# Side-chain replacements in a minibinder against LpqN

The target was lipoprotein LpqN from *Mycolicibacterium fluoranthenivorans*.

Target sequence: MDGSTLRNRGMVPRSVVAAIAVAGALTGCGSSSEPASESAPGCLSVTGSQWASAPDTAGHPVYVELPQPPGWSASPELAGQLVAALTEAGGAPAPVSVLALVGPEIGESAPTPTVVASVFDITATRGAAAPQDYLATEIKDYADAVAAGGGSHLDAQSATTLCGYPARSYVTNRPPGPQRPRPGVTFDIRAVVPAAGRSYEVQVSAAPHDTTAAVLRTDFATILAGMRVITRGAD

Starting minibinder: MSERTKRIKEAFKEQVEDGFAIFMPQFGGTPMTNKEVYKLVIKIWAPHYLKKAPPEEREELLKAVVKEVLG

Here is the predicted structure of the unmutated complex.
């Protein structure tokens, strides 16, 4: 695929990468022998959190709940616009559910901090592929498309878990350039979740934006640590 | 356009440019140009940002974002 026809923008500044990795770094104060166990996001206890979920989760075999720190709110309007855009674009698969969480305004000239959790039925697309192989292939295709466009690239890709499900995480990084003086960054974690005899992908994307990343570091860490994957019908 | 709406415009533009990566995996495999993807991202965020502006400035705000992002 030609980079001119595809998503070639990365969005992660170094400060955001540091913010997203805070939980892992704090356990390694001067020592690095204790690797990923403290860094695996999802289903960890978080203090004093309210939770947000997509509206009308009845009948959904898989859905996500996100911690909602003070000043954050669920946006059914944004989630609806995302579903409408995906339907218009004709991409497949269509999401089974979308939850969009928006953060506090830091100022009128700062973009709105965002976490989006989407669920897709990937039964047909994954077929017989092992979860980690499916994810690695999908993320490689995305990474190749982003790199073909020039200044954007993925960082920090790793195999991990989300609430115990096989997952991969990565950061998409767009360095500054002549037309855009600030970097763009996004953190993603994508997991394969079996439920009700089918296979789902849960994707959680955090967009802290360069202007808000340091101010909201704790909030993003809380959301990513405490997010829950809920399944119905254990087969 | 008022100074407040100019600040909203800059936030909207940054949101669109940063939001590309959130939604790009969900468009995966489709043969869309960068402009087509940016147009969809503008559509996704327009209700959120337009309602921050005074009603009488909303059309001008949207037109400015479209022009400045899409060229």
């Amino acid at each position: 695929m030609d980079g001119s026809t595809l998503r070639n923008r990365g969005m992660v500044p170094r400060s955001v990468v540091a913010a997203i990795a805070v939980a892992g770094a704090l356990t390694g104060c001067g020592s690095s022998s204790e690797p990923a166990s403290e860094s695996a996001p999802g289903c960890l206890s978080v203090t004093g959190s309210q939770w947000a979920s997509a509206p009308d989760t009845a009948g959904h075999p898989v859905y996500v709940e996100l911690p909602q720190p003070p000043g954050w709110s669920a946006s059914p309007e944004l989630a609806g616009q995302l579903v409408a855009a995906l339907t218009e674009a004709g991409g497949a698969p269509a999401p089974v559910s979308v939850l969009a969480l928006v953060g506090p305004e830091i100022g009128e000239s700062a973009p709105t901090p965002t976490v989006v959790a989407s669920v897709f039925d990937i039964t047909a697309t994954r077929g017989a592929a092992a979860p980690q192989d499916y994810l690695a292939t999908e993320i490689k295709d995305y990474a190749d498309a982003v790199a073909a466009g020039g200044g954007s690239h993925l960082d920090a890709q790793s195999a991990t878990t989300l609430c115990g499900y096989p997952a991969r995480s990565y950061v998409t990084n767009r360095p500054p350039g002549p037309q855009r003086p600030r970097p763009g960054v996004t953190f993603d974690i994508r997991a394969v979740v079996p439920a009700a005899g089918r296979s789902y992908e849960v994707q959680v994307s955090a967009a802290p934006h360069d202007t808000t990343a340091a101010v909201l570091r704790t909030d993003f860490a809380t959301i990513l640590a405490g997010m829950r994957v809920i399944t119905r019908g254990a087969d | 356009m008022s100074e407040r709406t100019k600040r909203i415009k800059e936030a909207f533009k940054e949101q669109v440019e940063d939001g590309f990566a959130i939604f790009m995996p969900q468009f995966g495999g489709t043969p869309m140009t960068n402009k087509e993807v940016y147009k969809l991202v503008i559509k996704i965020w327009a209700p959120h940002y337009l309602k921050k502006a005074p009603p009488e400035e909303r059309e001008e705000l949207l037109k400015a974002v479209v022009k400045e992002v899409l060229g």

All structures and shifts in binding described here came from computation, not from experiment.

## The end of helix 1 and the adjoining loop

The first mutant, Q26H, replaced a helix 1 glutamine that only grazed target Gln203. Predicted binding was about the same as for the starting design, which remained the current lead. His26 packed against target Phe120 and Gln203 and hydrogen-bonded to the latter. Losses elsewhere may have offset this: binder Glu17 gave up its salt bridge to target Arg174, and binder Ile22 its packing on target Val116.

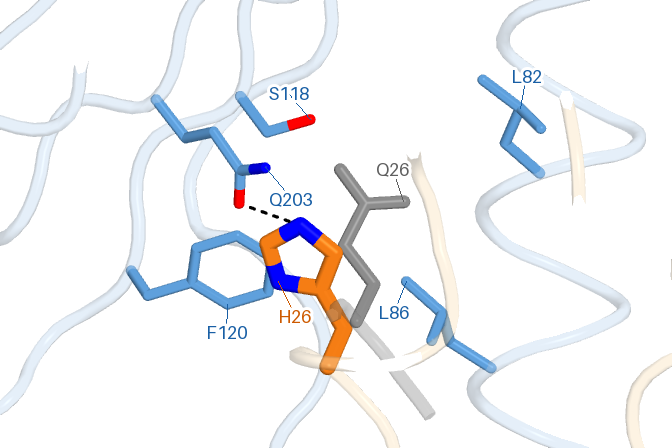
Q26H near target Phe120 and Gln203, with the old side chain in gray, the new one in orange and target residues in blue. Dashes in these pictures mark polar contacts in a single prediction; some don't hold up in repeat predictions, and the text doesn't count them.

T30S removed a methyl group from a loop threonine that brushed target Ala89 and Gly91. The replacement was predicted to strengthen binding, and this mutant became the current lead. Ser30 made no lasting target contact, so its contacts did not explain the gain. The binder shifted on the target, perhaps because an unbranched side chain let the loop settle differently.

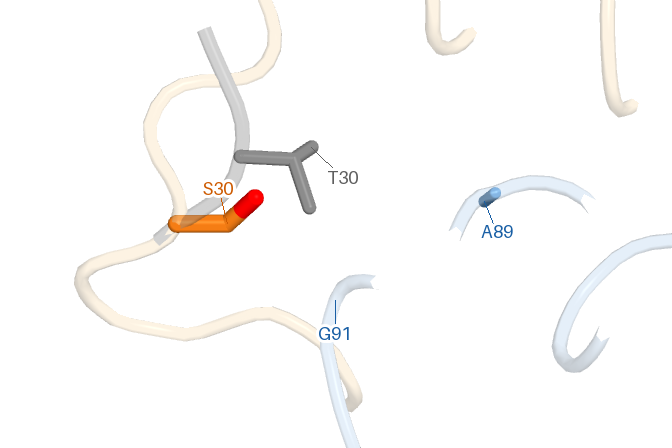
T30S beside target Ala89 and Gly91.

In D18N/S30Y/V41L, binder Asp18 had formed salt bridges with target Arg174 and Arg180, while Ser30 and Val41 had no stable target partners. Predicted binding was reduced, and the mutant was dropped. Asn18 hydrogen-bonded to Arg174, Tyr30 skimmed target Gly91, and Leu41 made no regular contact. The binder moved, and its Ile22 left target Ser205 and Ala207. Lost packing or charge pairing may have mattered, but no single replacement could be blamed.

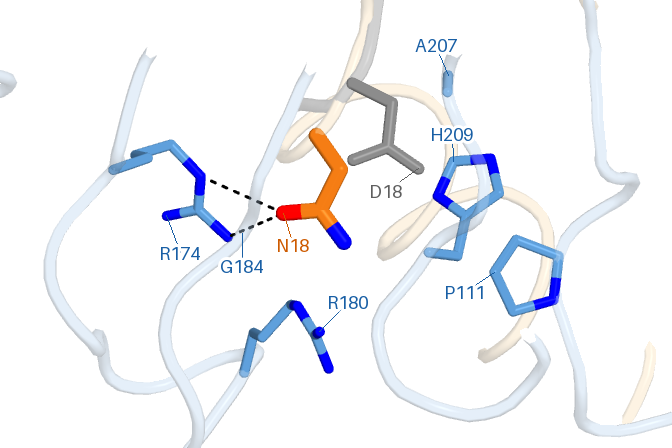
D18N with target Arg174, Arg180 and Ala207.

## Helix 2 and the polar faces of helix 1

Y49Q replaced a helix 2 tyrosine that hydrogen-bonded to the backbone of target Thr112. Predicted binding was essentially unchanged, and Tyr49 was kept. Gln49 scarcely reached Thr112, while binder Phe27 gained packing against target Ala85. Either the hydrogen bond contributed little or the new packing made up for it.

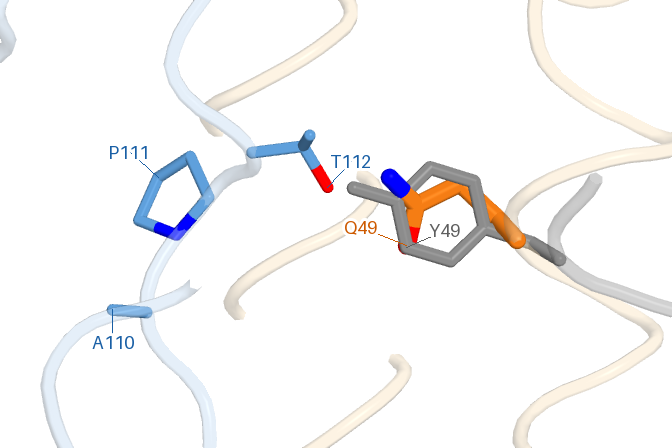
Y49Q next to target Ala110, Pro111 and Thr112.

Binder Pro25, late in helix 1, rested against target Tyr142 before the replacement P25N. Predicted binding improved, making this the current lead. Asn25 hydrogen-bonded to target Tyr142, Tyr170, Asp188 and Gln203 and packed against the tyrosines and the aspartate, and its backbone also bonded to Gln203. Proline cannot donate a hydrogen bond, so a small polar residue probably suited this cluster of hydroxyl, carboxylate and amide groups better. The binder also shifted, bringing its Glu17 against target Gln179 and its Ala21 against target Arg174.

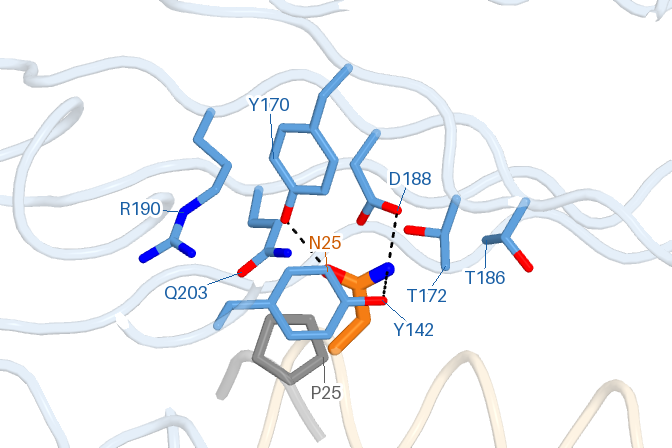
P25N among target Tyr142, Tyr170, Asp188 and Gln203.

K43E reversed the charge of a helix 2 lysine that, in the current lead, made only glancing contact with target Gln81. The reversal left predicted binding about level and was not adopted. Glu43 met Gln81 just as lightly, suggesting that the position was too peripheral for its charge to matter much.

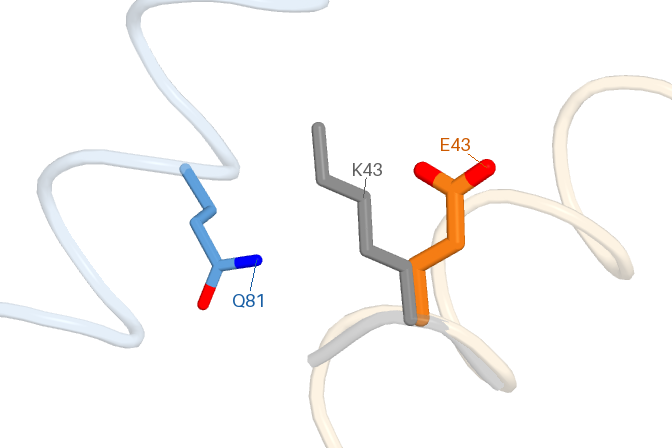
K43E beside target Gln81.

Next came R4L/Q15E/Y38T. Binder Arg4 had packed against target Glu108 and formed a salt bridge with it. Gln15 had lain against target Pro111 and Thr112, bonding to the Thr112 backbone, and Tyr38 had no regular partner. The combination was predicted to weaken binding greatly and was discarded. Leu4 still touched Glu108 but could not pair with its charge. Glu15 kept the backbone bond and added one to target His209, while Thr38 stayed free. The binder shifted, pulling its Ile22 off target Val116 and Ser205. Removing a positive charge and adding a negative one near an acidic target loop was a plausible cause, though the replacements were not tested separately.

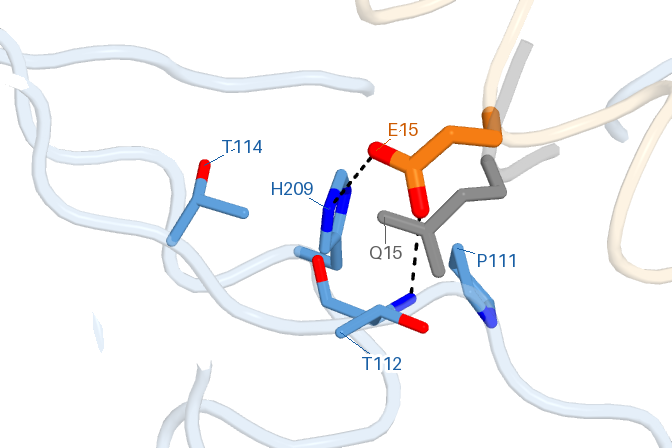
Q15E with target Pro111, Thr112, Thr114 and His209.

## The interface rim and the target's arginine patch

N34D placed a negative charge on helix 2, where Asn34 had no persistent target contact. Predicted binding hardly moved, and the current lead stood. Asp34 found no partner either, which probably explained the indifference.

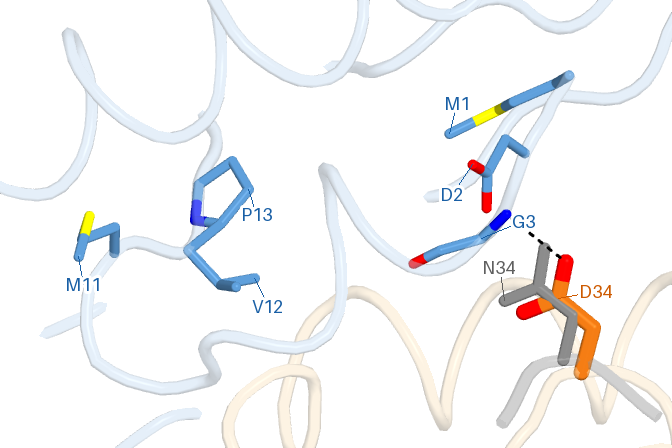
N34D with target N-terminal residues, including Met1, Asp2 and Met11.

I8Y/N34L/V69S altered each of the binder's helices. Ile8 had grazed target Glu108, Asn34 had been unengaged, and Val69 had brushed target Gln179. Predicted binding was sharply reduced, so none was kept. Tyr8 packed against Glu108 and hydrogen-bonded to it, Leu34 just reached target Gly149, and Ser69 had no stable contact. Elsewhere, binder Phe23 lost target Leu82, and binder Glu14 and Glu17 lost target Pro181 and Gln179, respectively. These changes did not clearly account for so large a drop. Replacing the hydrophobic Ile8 and Val69 may have disturbed packing between the binder's own helices.

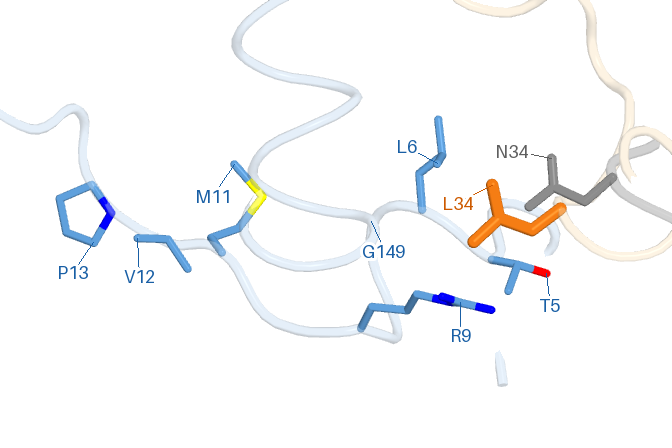
N34L near target Gly149, Leu6 and Met11.

G29N added a side chain to a loop glycine in faint contact with target Ala92. There was no appreciable change in predicted binding, and the replacement was set aside. Asn29 touched Ala92 no more firmly, so the loop apparently tolerated a side chain here without using it.

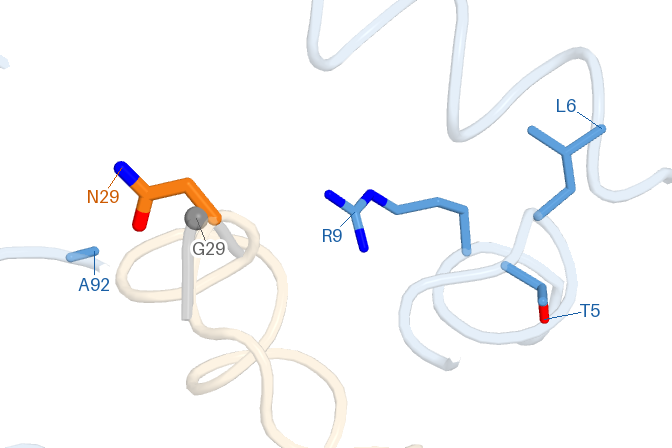
G29N near target Ala92 and Arg9.

D18N/G29D/N34D involved binder Asp18, salt-bridged to target Arg174 and Arg180, along with Gly29, lightly touching target Ala92, and the unengaged Asn34. Together the replacements were predicted to strengthen binding, and all were carried into the current lead. Asn18 hydrogen-bonded to Arg174 and packed against target Ala207, while Asp29 and Asp34 added no contacts. Binder Glu17 took over the salt bridge to Arg180, and binder Gln15 regained a hydrogen bond to target Thr114. This rearrangement may have supplied the gain. However, D18N had also appeared in a mutant with reduced predicted binding, and N34D alone had been neutral, so the credit belonged to the set.

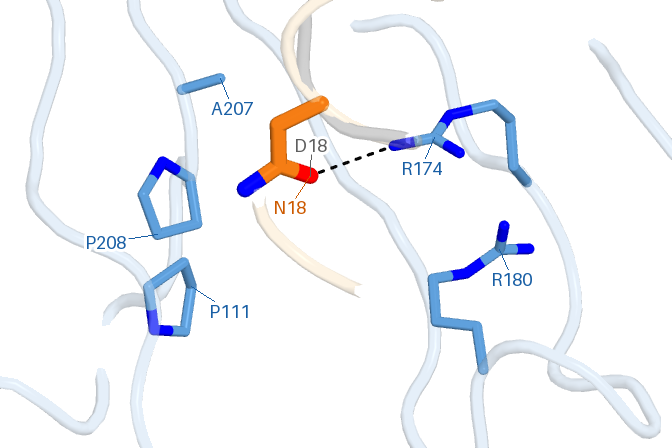
D18N among target Arg174, Arg180, Ala207 and Pro208.

## The hydrophobic center and its borders

F27Y added a hydroxyl to a loop phenylalanine nestled among target Leu82, Leu86, Pro95, Ser118 and Phe120. Predicted binding was effectively unchanged, and Phe27 stayed. Tyr27 preserved the hydrophobic contacts and hydrogen-bonded to Ser118. The new bond may only have repaid the cost of removing water from the hydroxyl.

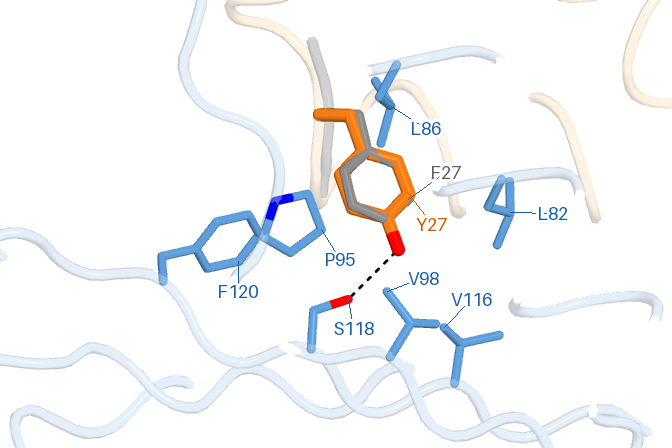
F27Y among target Leu82, Leu86, Pro95, Ser118 and Phe120.

A21V enlarged a helix 1 alanine that leaned on target Arg174. The mutant roughly matched the current lead in predicted binding and did not displace it. Val21 reached target Thr172 and Thr186 as well as Arg174, but neighboring binder Ile22 lost target Ala207. One patch of packing seemed to have been traded for another.

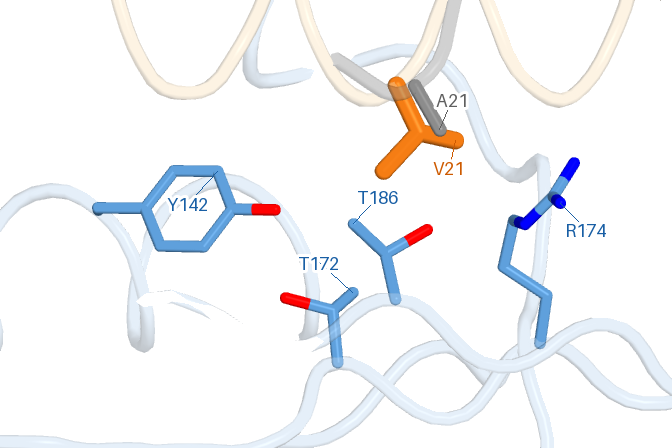
A21V facing target Thr172, Arg174 and Thr186.

W45Y replaced a helix 2 tryptophan that spanned target Leu78, Val102, Thr112 and Thr114. This was predicted to weaken binding, and Trp45 was retained. Tyr45 held only Leu78. The hydrogen bond from binder Gln15 to target Thr114 also disappeared, as did the salt bridge from binder Glu17 to target Arg180. The broad indole probably bridged the target's helix and strands in a way that a single ring could not.

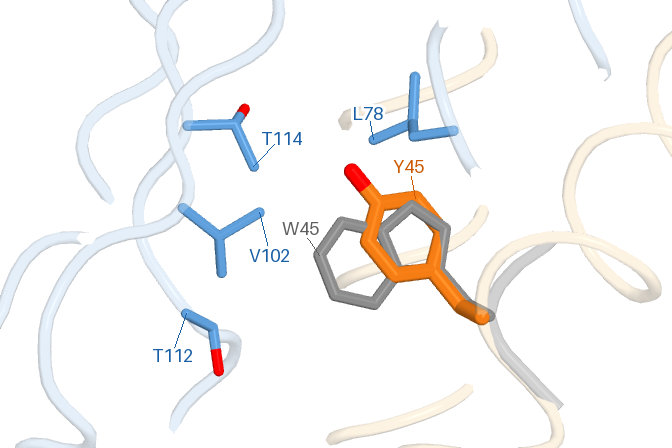
W45Y against target Leu78, Val102, Thr112 and Thr114.

Before E14Q/Y38F/L40A, binder Glu14 lay against target Pro111 and paired with target Arg182, Tyr38 had no lasting contact, and Leu40 covered target Ala85. Predicted binding fell, and the current lead was kept. Gln14 retained Pro111 and bonded to target His209 but lost the salt bridge. Phe38 remained unengaged, and Ala40 hardly reached Ala85. Although binder Gln26 gained contacts, binder Phe23 left target Leu82 and binder Asn25 lost its bond to target Tyr170. The missing charge and the shorter hydrophobic side chain could both have contributed.

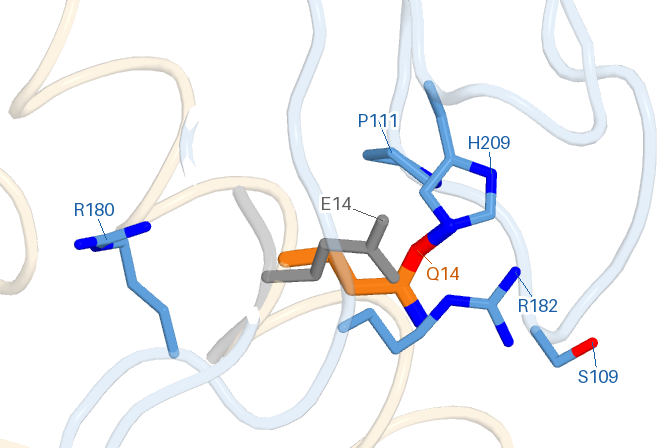
E14Q near target Pro111, Arg182 and His209.

R7K/N25S/F27Y changed binder Arg7, salt-bridged to target Glu108; Asn25, bonded to target Tyr142, Tyr170 and Asp188; and Phe27, seated by target Leu82, Leu86 and Phe120. Predicted binding stayed much the same, and the mutant was not taken forward. Lys7 touched Glu108 without a salt bridge, Ser25 hydrogen-bonded to target Tyr170, Asp188 and Gln203, and Tyr27 again bonded to target Ser118. Serine appeared able to serve much of the same polar cluster as asparagine, though offsetting effects could not be excluded.

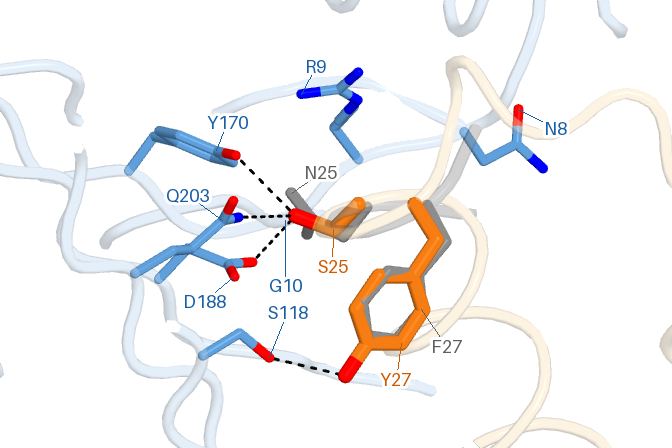
N25S and F27Y with target Ser118, Tyr170, Asp188 and Gln203.

D34K reversed the charge of binder Asp34, which had no settled target partner. Predicted binding was again about unchanged, and Asp34 remained. Lys34 only brushed target Arg9. With asparagine, aspartate and lysine behaving alike in single replacements, this position probably lay outside the working interface.

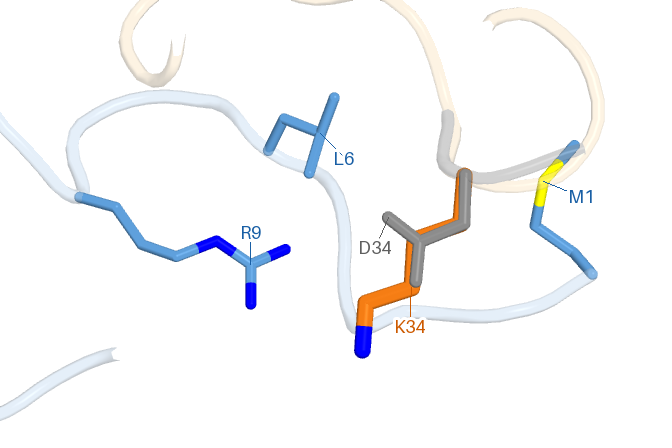
D34K near target Met1, Leu6 and Arg9.

## The whole interface

The best design overall came from the D18N/G29D/N34D mutant and carried D18N/P25N/G29D/T30S/N34D relative to the start. Its predicted binding was greatly improved over the starting design, and its interface was modelled with confidence.

Final minibinder: MSERTKRIKEAFKEQVENGFAIFMNQFGDSPMTDKEVYKLVIKIWAPHYLKKAPPEEREELLKAVVKEVLG

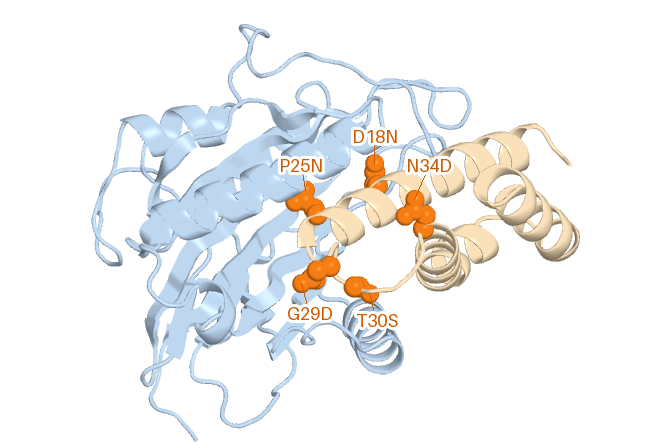
The final complex, with LpqN in pale blue, the binder in pale orange and side chains that differ from the start as orange spheres.

The predictions favored a hydrophobic center with large aromatic side chains. Binder Trp45 covered target Leu78 and Val102, and either phenylalanine or tyrosine at position 27 fitted beside target Leu82, Leu86 and Phe120. Binder Ile22, Phe23, Leu40 and Ile44 completed this surface, though none was tested alone.

Around the center, they favored matched polar groups, most clearly a small hydrogen-bonding residue at binder position 25 facing target Tyr170 and Asp188. In the best design, binder Gln15 bonded to target Thr112 and Thr114, and binder Gln26 to target Ser118 and Ser205. The binder's basic Arg4, Arg7 and Lys52 met the target's acidic Glu108 and Glu105, while binder Glu14, Glu17 and Asn18 engaged target Arg182, Arg180 and Arg174, respectively.

The predictions argued against proline at binder position 25 and a smaller ring at 45. On the less direct evidence of combined replacements, they also disfavored removing the charges at 4 and 14, adding one at 15, shortening Leu40, or making Ile8 and Val69 more polar. Charge at 34 and 43 mattered little, and extra contacts at 21 or 26 brought no predicted benefit when others were lost in exchange.